The target was a phage protein.

Target sequence: MIAETEAYKLLSKDKTLNELMDRLRGGLFKNGFKQGIFTYDIPDNPIDLRKIDLAPFMRINTTLDGPVDYADDEMLCNEQRITINFWCKTASESDQIAKCIDNILKKGGFERYTANEKPRYKDSDIDLLMNVRKYRYFDFY

Starting binder sequence: SKLEIALAILLPLFEIVRYYIKKGDKKKARKYWRKLIRLVRKTPNLPKSIKVEANNVTFGYFRFMRQ

The predicted pose of the binder on its target:
């Protein structure tokens, strides 16, 4: 199973997270794929969805996909790592969204990890705070 | 059912792996972790809760083995 697909399914179906995101947007992303959760790319054709009025929105991407080394001659699992970027108007909103993502993915078998990187910074192109969280997952084939 | 038999074996295996991690026994932790994961791999239609637990145990296993 692909970790970013599993993460998308967990996050897109979670009622609490989606209601929070919709509330913070004023209801703009309530209908359809406009929930603001994307894999790989945030759409920019025909319409660029990277807009302040559409925050919060998030992107799930793959960081690592490879077999786990062990002492034996059989590879039993594949470690997969994802990065979730999410854009929010304020630090308070960022914290609320982050706590939801952490909880949902933990219940889904993911583990958050830190790479000693800046967790949040002002985006250079959009007046939003861009957040970074990283998670790992095992696929047992 | 074959699924029920697999679950009956898997549930104790989770606890056995955790036990040997707590004991600090790398050799036995590896032995039973491998048995656990092989059974997970060969059993189709495992409940999501079992797959989640396999992930949770495996995170603890690799943390222990790195020590």
């Amino acid at each position: 199973m692909i970790a970013e697909t599993e993460a998308y399914k967990l996050l897109s179906k979670d009622k609490t997270l989606n209601e929070l995101m919709d509330r913070l947007r004023g209801g703009l992303f309530k209908n359809g794929f406009k929930q603001g959760i994307f894999t790989y790319d945030i759409p920019d054709n025909p319409i660029d969805l990277r807009k302040i009025d559409l925050a919060p929105f998030m992107r799930i991407n793959t960081t690592l996909d490879g077999p786990v080394d062990y002492a034996d001659d059989e590879m039993l699992c594949n470690e997969q790592r994802i990065t979730i970027n999410f854009w929010c108007k304020t630090a308070s909103e960022s914290d609320q969204i982050a706590k939801c993502i952490d909880n949902i993915l933990k219940k889904g078998g993911f583990e958050r990890y830190t790479a000693n990187e800046k967790p949040r910074y002002k985006d250079s192109d959009i007046d939003l705070l861009m957040n970074v969280r990283k998670y790992r997952y095992f696929d047992f084939y | 059912s074959k699924l029920e038999i697999a679950l009956a074996i898997l549930l104790p295996l989770f606890e056995i792996v955790r036990y040997y991690i707590k004991k600090g026994d790398k050799k036995k932790a590896r032995k039973y972790w491998r048995k656990l994961i092989r059974l997970v791999r060969k059993t189709p239609n495992l409940p999501k809760s079992i797959k989640v637990e396999a992930n949770n145990v495996t995170f603890g296993y690799f943390r222990f083995m790195r020590q």

However plausible, all structures and binding effects described here were computed, not measured.

## Variant 1: V52N

The call for the binder swap V52N was that predicted binding went down. Valine on helix 3 had rested against target G108 and G109, and asparagine kept those contacts while adding a hydrogen bond to the backbone of target K107. That bond probably did not repay the cost of taking a polar amide out of water. The starting design remained the template, the best design so far and the base for the next swap.

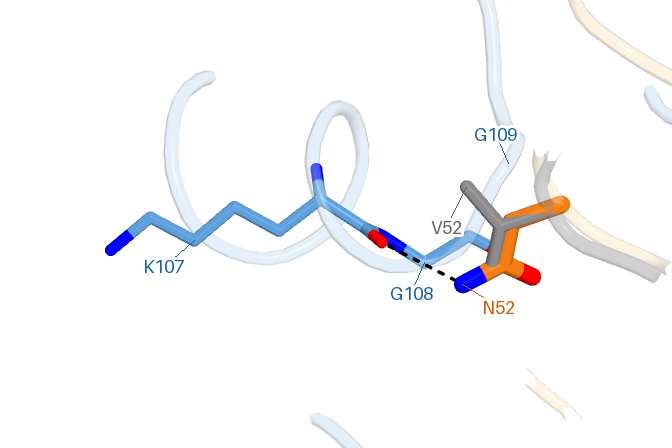
V52N is shown with target K107, G108 and G109, the old side chain in gray, the new one in orange and target residues in blue. Dashes in these pictures mark polar contacts in a single prediction; the text goes by what most predictions agree on, which may be fewer bonds.

## Variant 2: R63Y

The short version for R63Y: about the same expected binding. Arginine on binder helix 3 had formed a salt bridge with target E111, whereas tyrosine found no lasting partner. The bridge apparently contributed little, and the template kept R63.

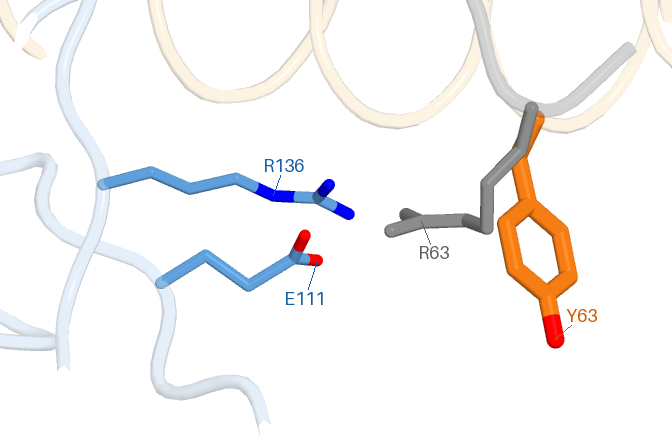
R63Y is shown with target E111 and R136.

## Variant 3: F62L

In complex with the target, F62L was predicted to bind less favorably than the template. Leucine on helix 3 still met target V68 and F138, but traded target C77 for Y70. A broad aromatic ring may fill this largely nonpolar patch better, and F62 stayed.

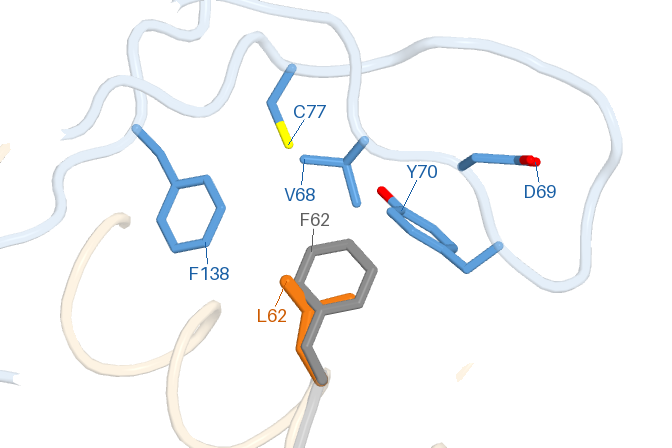
F62L is shown with target V68, Y70, C77 and F138.

## Variant 4: F59W

For F59W, the prediction was that binding fell. Tryptophan on helix 3 hydrogen-bonded to the backbone of target G109 and reached target Y137, but lost phenylalanine's contact with target F110. The double ring was perhaps too bulky to sit well here, and the swap was dropped.

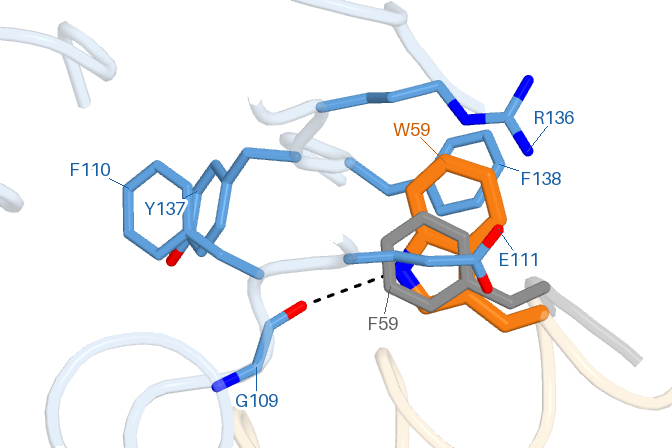
F59W is shown with target G109, F110, Y137 and F138.

## Variant 5: K51L

In short, K51L was predicted to bind better. Lysine on helix 3 had made no sustained contact, while leucine settled against target Y141. Backbone hydrogen bonds from binder V40 and T43 to that tyrosine also appeared, suggesting that a nonpolar neighbor helped hold the target's terminal residue in place. This variant became the template.

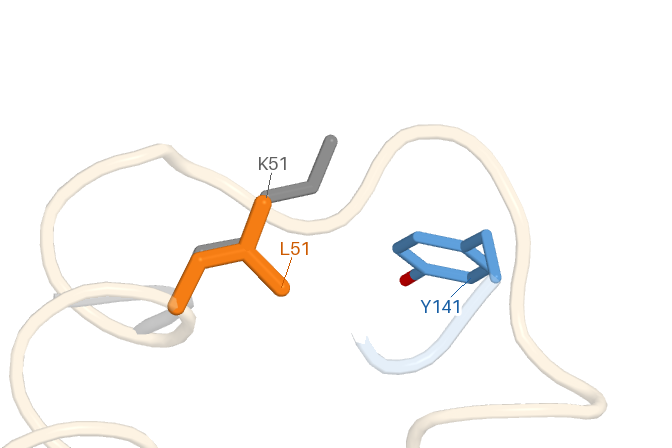
K51L is shown with target Y141.

## Variant 6: L36A

Modelled with the target, L36A was expected to bind more favorably than the template. Neither leucine nor alanine at this helix 2 position touched the target consistently, so the contacts did not explain the gain. The swap was carried forward alongside K51L.

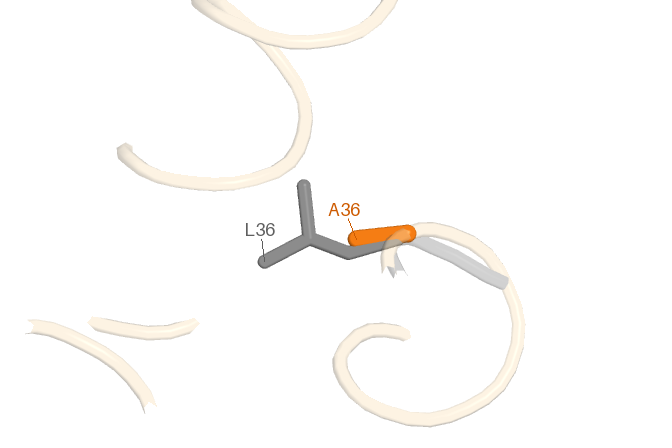
L36A is shown, with no target residue near enough to draw.

## Variant 7: T58K

The call on T58K was a steep drop in predicted binding. Threonine on helix 3 had nestled against target F138 and F140; with lysine, the binder could not be placed reliably on the target. A long, charged side chain probably could not fit beside those rings. The template kept T58.

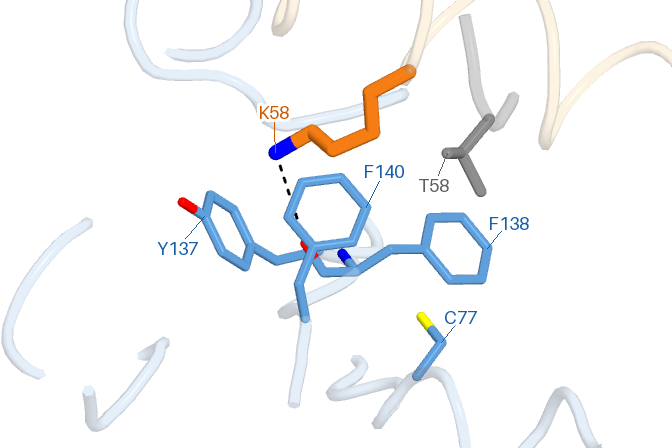
T58K is shown with target C77, Y137, F138 and F140.

## Variant 8: N55L

The short version for N55L: much worse expected binding. Asparagine on helix 3 had touched target G109, Y137 and F138 and hydrogen-bonded to the F138 backbone. Leucine's side chain cannot make that bond, a plausible cause of the loss, although the new complex was too uncertain to interpret. N55 stayed.

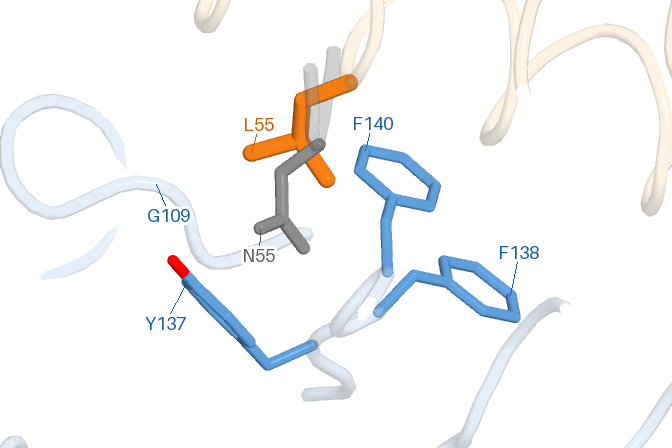
N55L is shown with target G109, Y137, F138 and F140.

## Variant 9: T43M

Paired with the target, T43M was predicted to bind about as favorably as the template. At this binder loop position, threonine and methionine both hydrogen-bonded to target Y141 through the backbone, which may be why the side chain made little difference. The swap was not adopted.

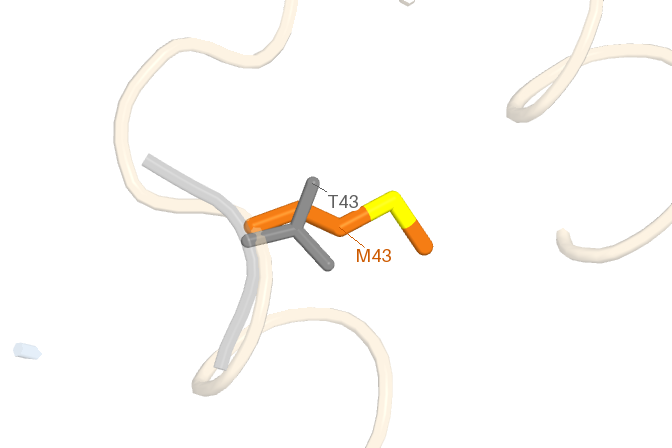
T43M is shown, with no target residue within drawing range.

## Variant 10: N55D

For N55D, the computed verdict was that binding went sharply down. Aspartate kept the contact with target G109 and a hydrogen bond to the target F138 backbone, but no longer lay snugly against target Y137 and F138. A new hydrogen bond from binder Y61 to target D73 did not compensate. Together with N55L, this suggested a site that needs a polar but uncharged side chain, and the template kept its asparagine.

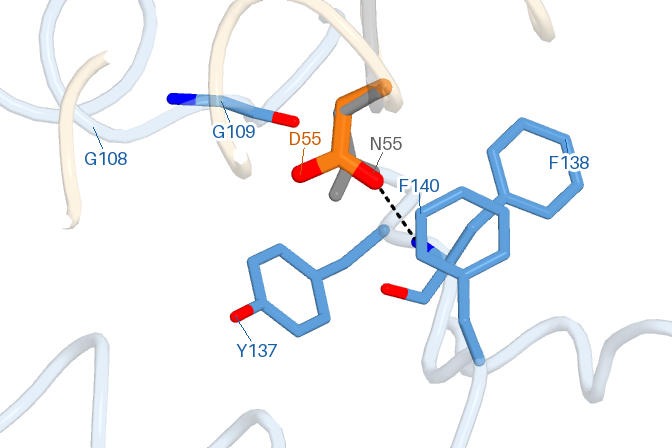
N55D is shown with target G109, Y137 and F138.

## Variant 11: L51K

Put briefly, the L51K variant, a return to lysine, was predicted to bind far worse. Leucine's contact with target Y141 vanished, as did the backbone hydrogen bonds to it from binder V40 and T43. Binder R34 gained a salt bridge with target D73, apparently a poor substitute. L51 stayed.

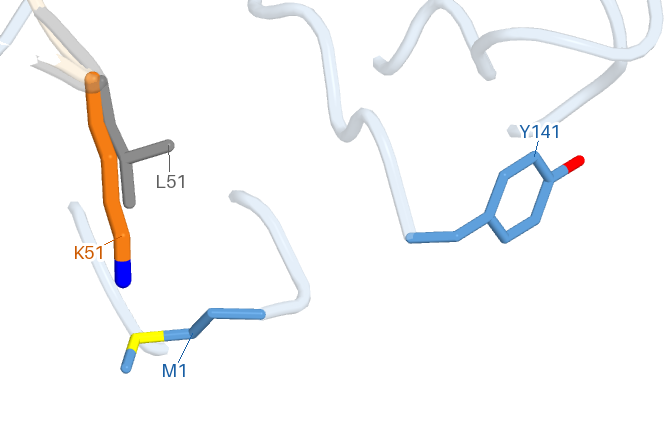
L51K is shown with target M1 and Y141.

## Variant 12: F59Y

In the modelled complex, F59Y was expected to bind about as well as the template. Tyrosine preserved phenylalanine's contacts with target F110, E111, R136 and F138, and added hydrogen bonds to the backbones of target G109 and R136. These may only have offset the hydroxyl's lost bonds to water. The template was unchanged.

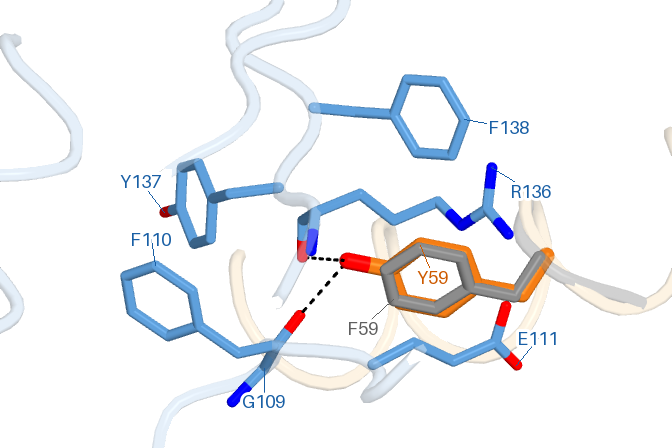
F59Y is shown with target G109, F110, E111, R136 and F138.

## Variant 13: L51M

The call for L51M was weaker predicted binding. Methionine gave up leucine's hold on target Y141 and only grazed target F140, while binder V40 and T43 again lost their bonds to Y141. Binder R34 paired with target D73 and binder M65 met target Y70, without making up the difference. Leucine's branched shape seemed to matter as well as its nonpolar character, and it was retained.

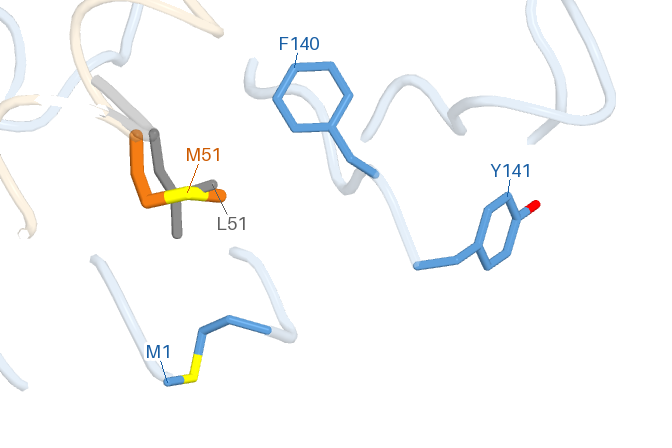
L51M is shown with target M1, F140 and Y141.

## Variant 14: K48R and L51K

In short, K48R with L51K was expected to bind far worse. On helix 3, arginine turned K48's glancing contact with target E6 into a salt bridge. Lysine at binder position 51 merely brushed target F140, and both the leucine contact and the backbone bonds to target Y141 disappeared. L51K alone had caused a large predicted loss, so it was the likely cause, though K48R was never tried separately. Neither swap was kept.

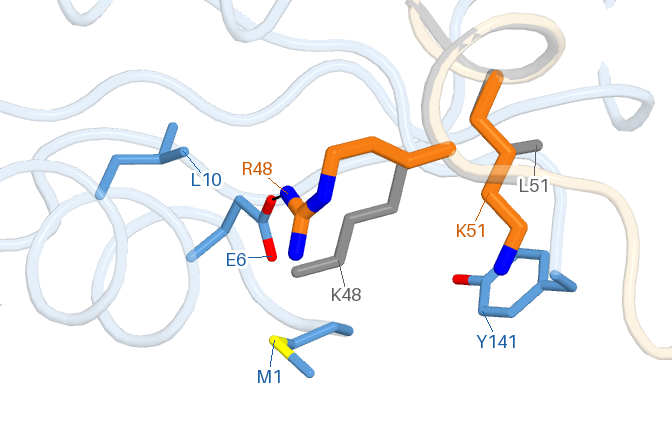
K48R and L51K are shown with target M1, E6, L10 and Y141.

## Variant 15: I37V

Against the target, I37V was predicted to bind on a par with the template. The shorter valine on helix 2 still reached target L76 and F140, although binder T58 lost touch with F140. The site appeared to accept either branched, nonpolar residue, and I37 stayed.

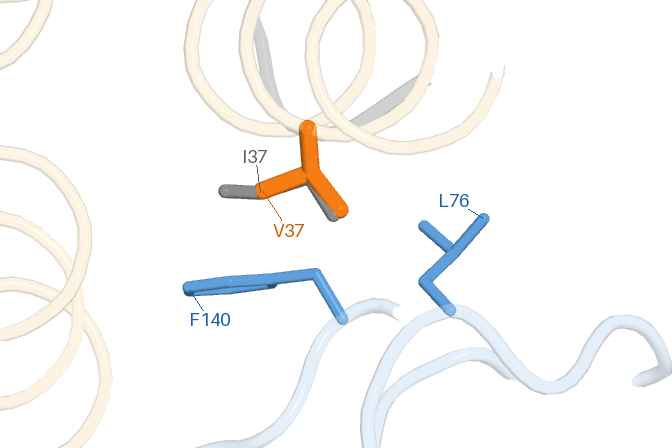
I37V is shown with target L76 and F140.

## Variant 16: L3K and F59H

For L3K with F59H, the prediction was that binding rose. Position 3, on binder helix 1, had no persistent target contact before or after. Histidine kept phenylalanine's contacts with target E111, R136 and F138, lost target F110, and hydrogen-bonded to the backbone of target G109, which binder V52 no longer touched.

A compact polar ring may suit this partly charged patch. However, tryptophan and tyrosine had also bonded to target G109 without a predicted gain, and neither of the present swaps was tried alone, so the credit could not be assigned. Both entered the template.

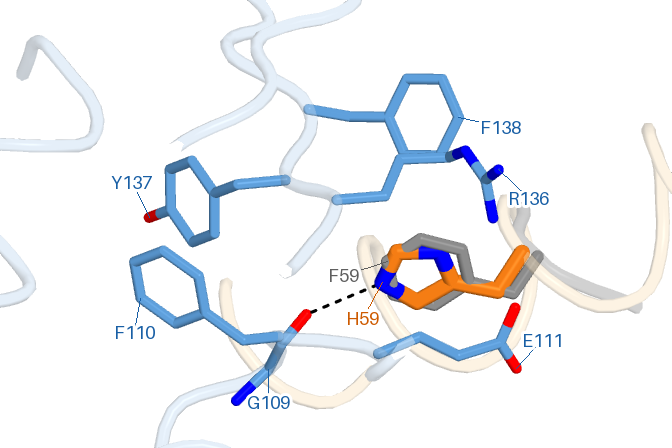
F59H is shown with target G109, F110, E111, R136 and F138.

## The best design and what the target favored

The best design carried L3K, L36A, K51L and F59H. It was predicted to bind far better than the start, with a confidently modelled interface.

Final binder sequence: SKKEIALAILLPLFEIVRYYIKKGDKKKARKYWRKAIRLVRKTPNLPKSILVEANNVTHGYFRFMRQ

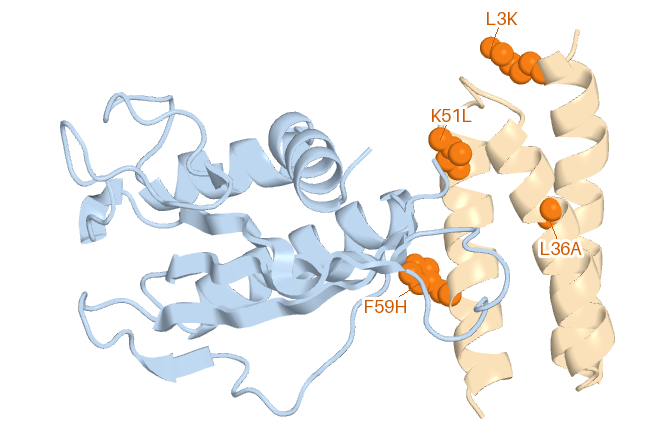
The final complex is shown with the target in pale blue, the binder in pale orange and side chains that differ from the start as orange spheres.

The predictions favored a binder that fitted closely around the target's terminal aromatic residues F138, F140 and Y141. On binder helix 3, that meant leucine at 51, a neutral amide at 55, a small side chain such as threonine at 58 and phenylalanine at 62. Valine was preferred to asparagine at 52, and position 59 accepted a single aromatic ring, with histidine assessed only alongside L3K.

On binder helix 2, W33, I37, V40 and R41 together covered target L76, C77 and F140, and valine served about as well at 37. The backbones of binder V40 and T43 held target Y141. Basic binder residues paired with the target's acidic ones, although the bridge from R63 appeared dispensable.

The predictions argued against lysine or methionine at binder position 51, leucine or aspartate at 55, lysine at 58, tryptophan at 59 and leucine at 62. Above all, they disfavored trading close contact with the target's aromatic end for an extra hydrogen bond or salt bridge elsewhere.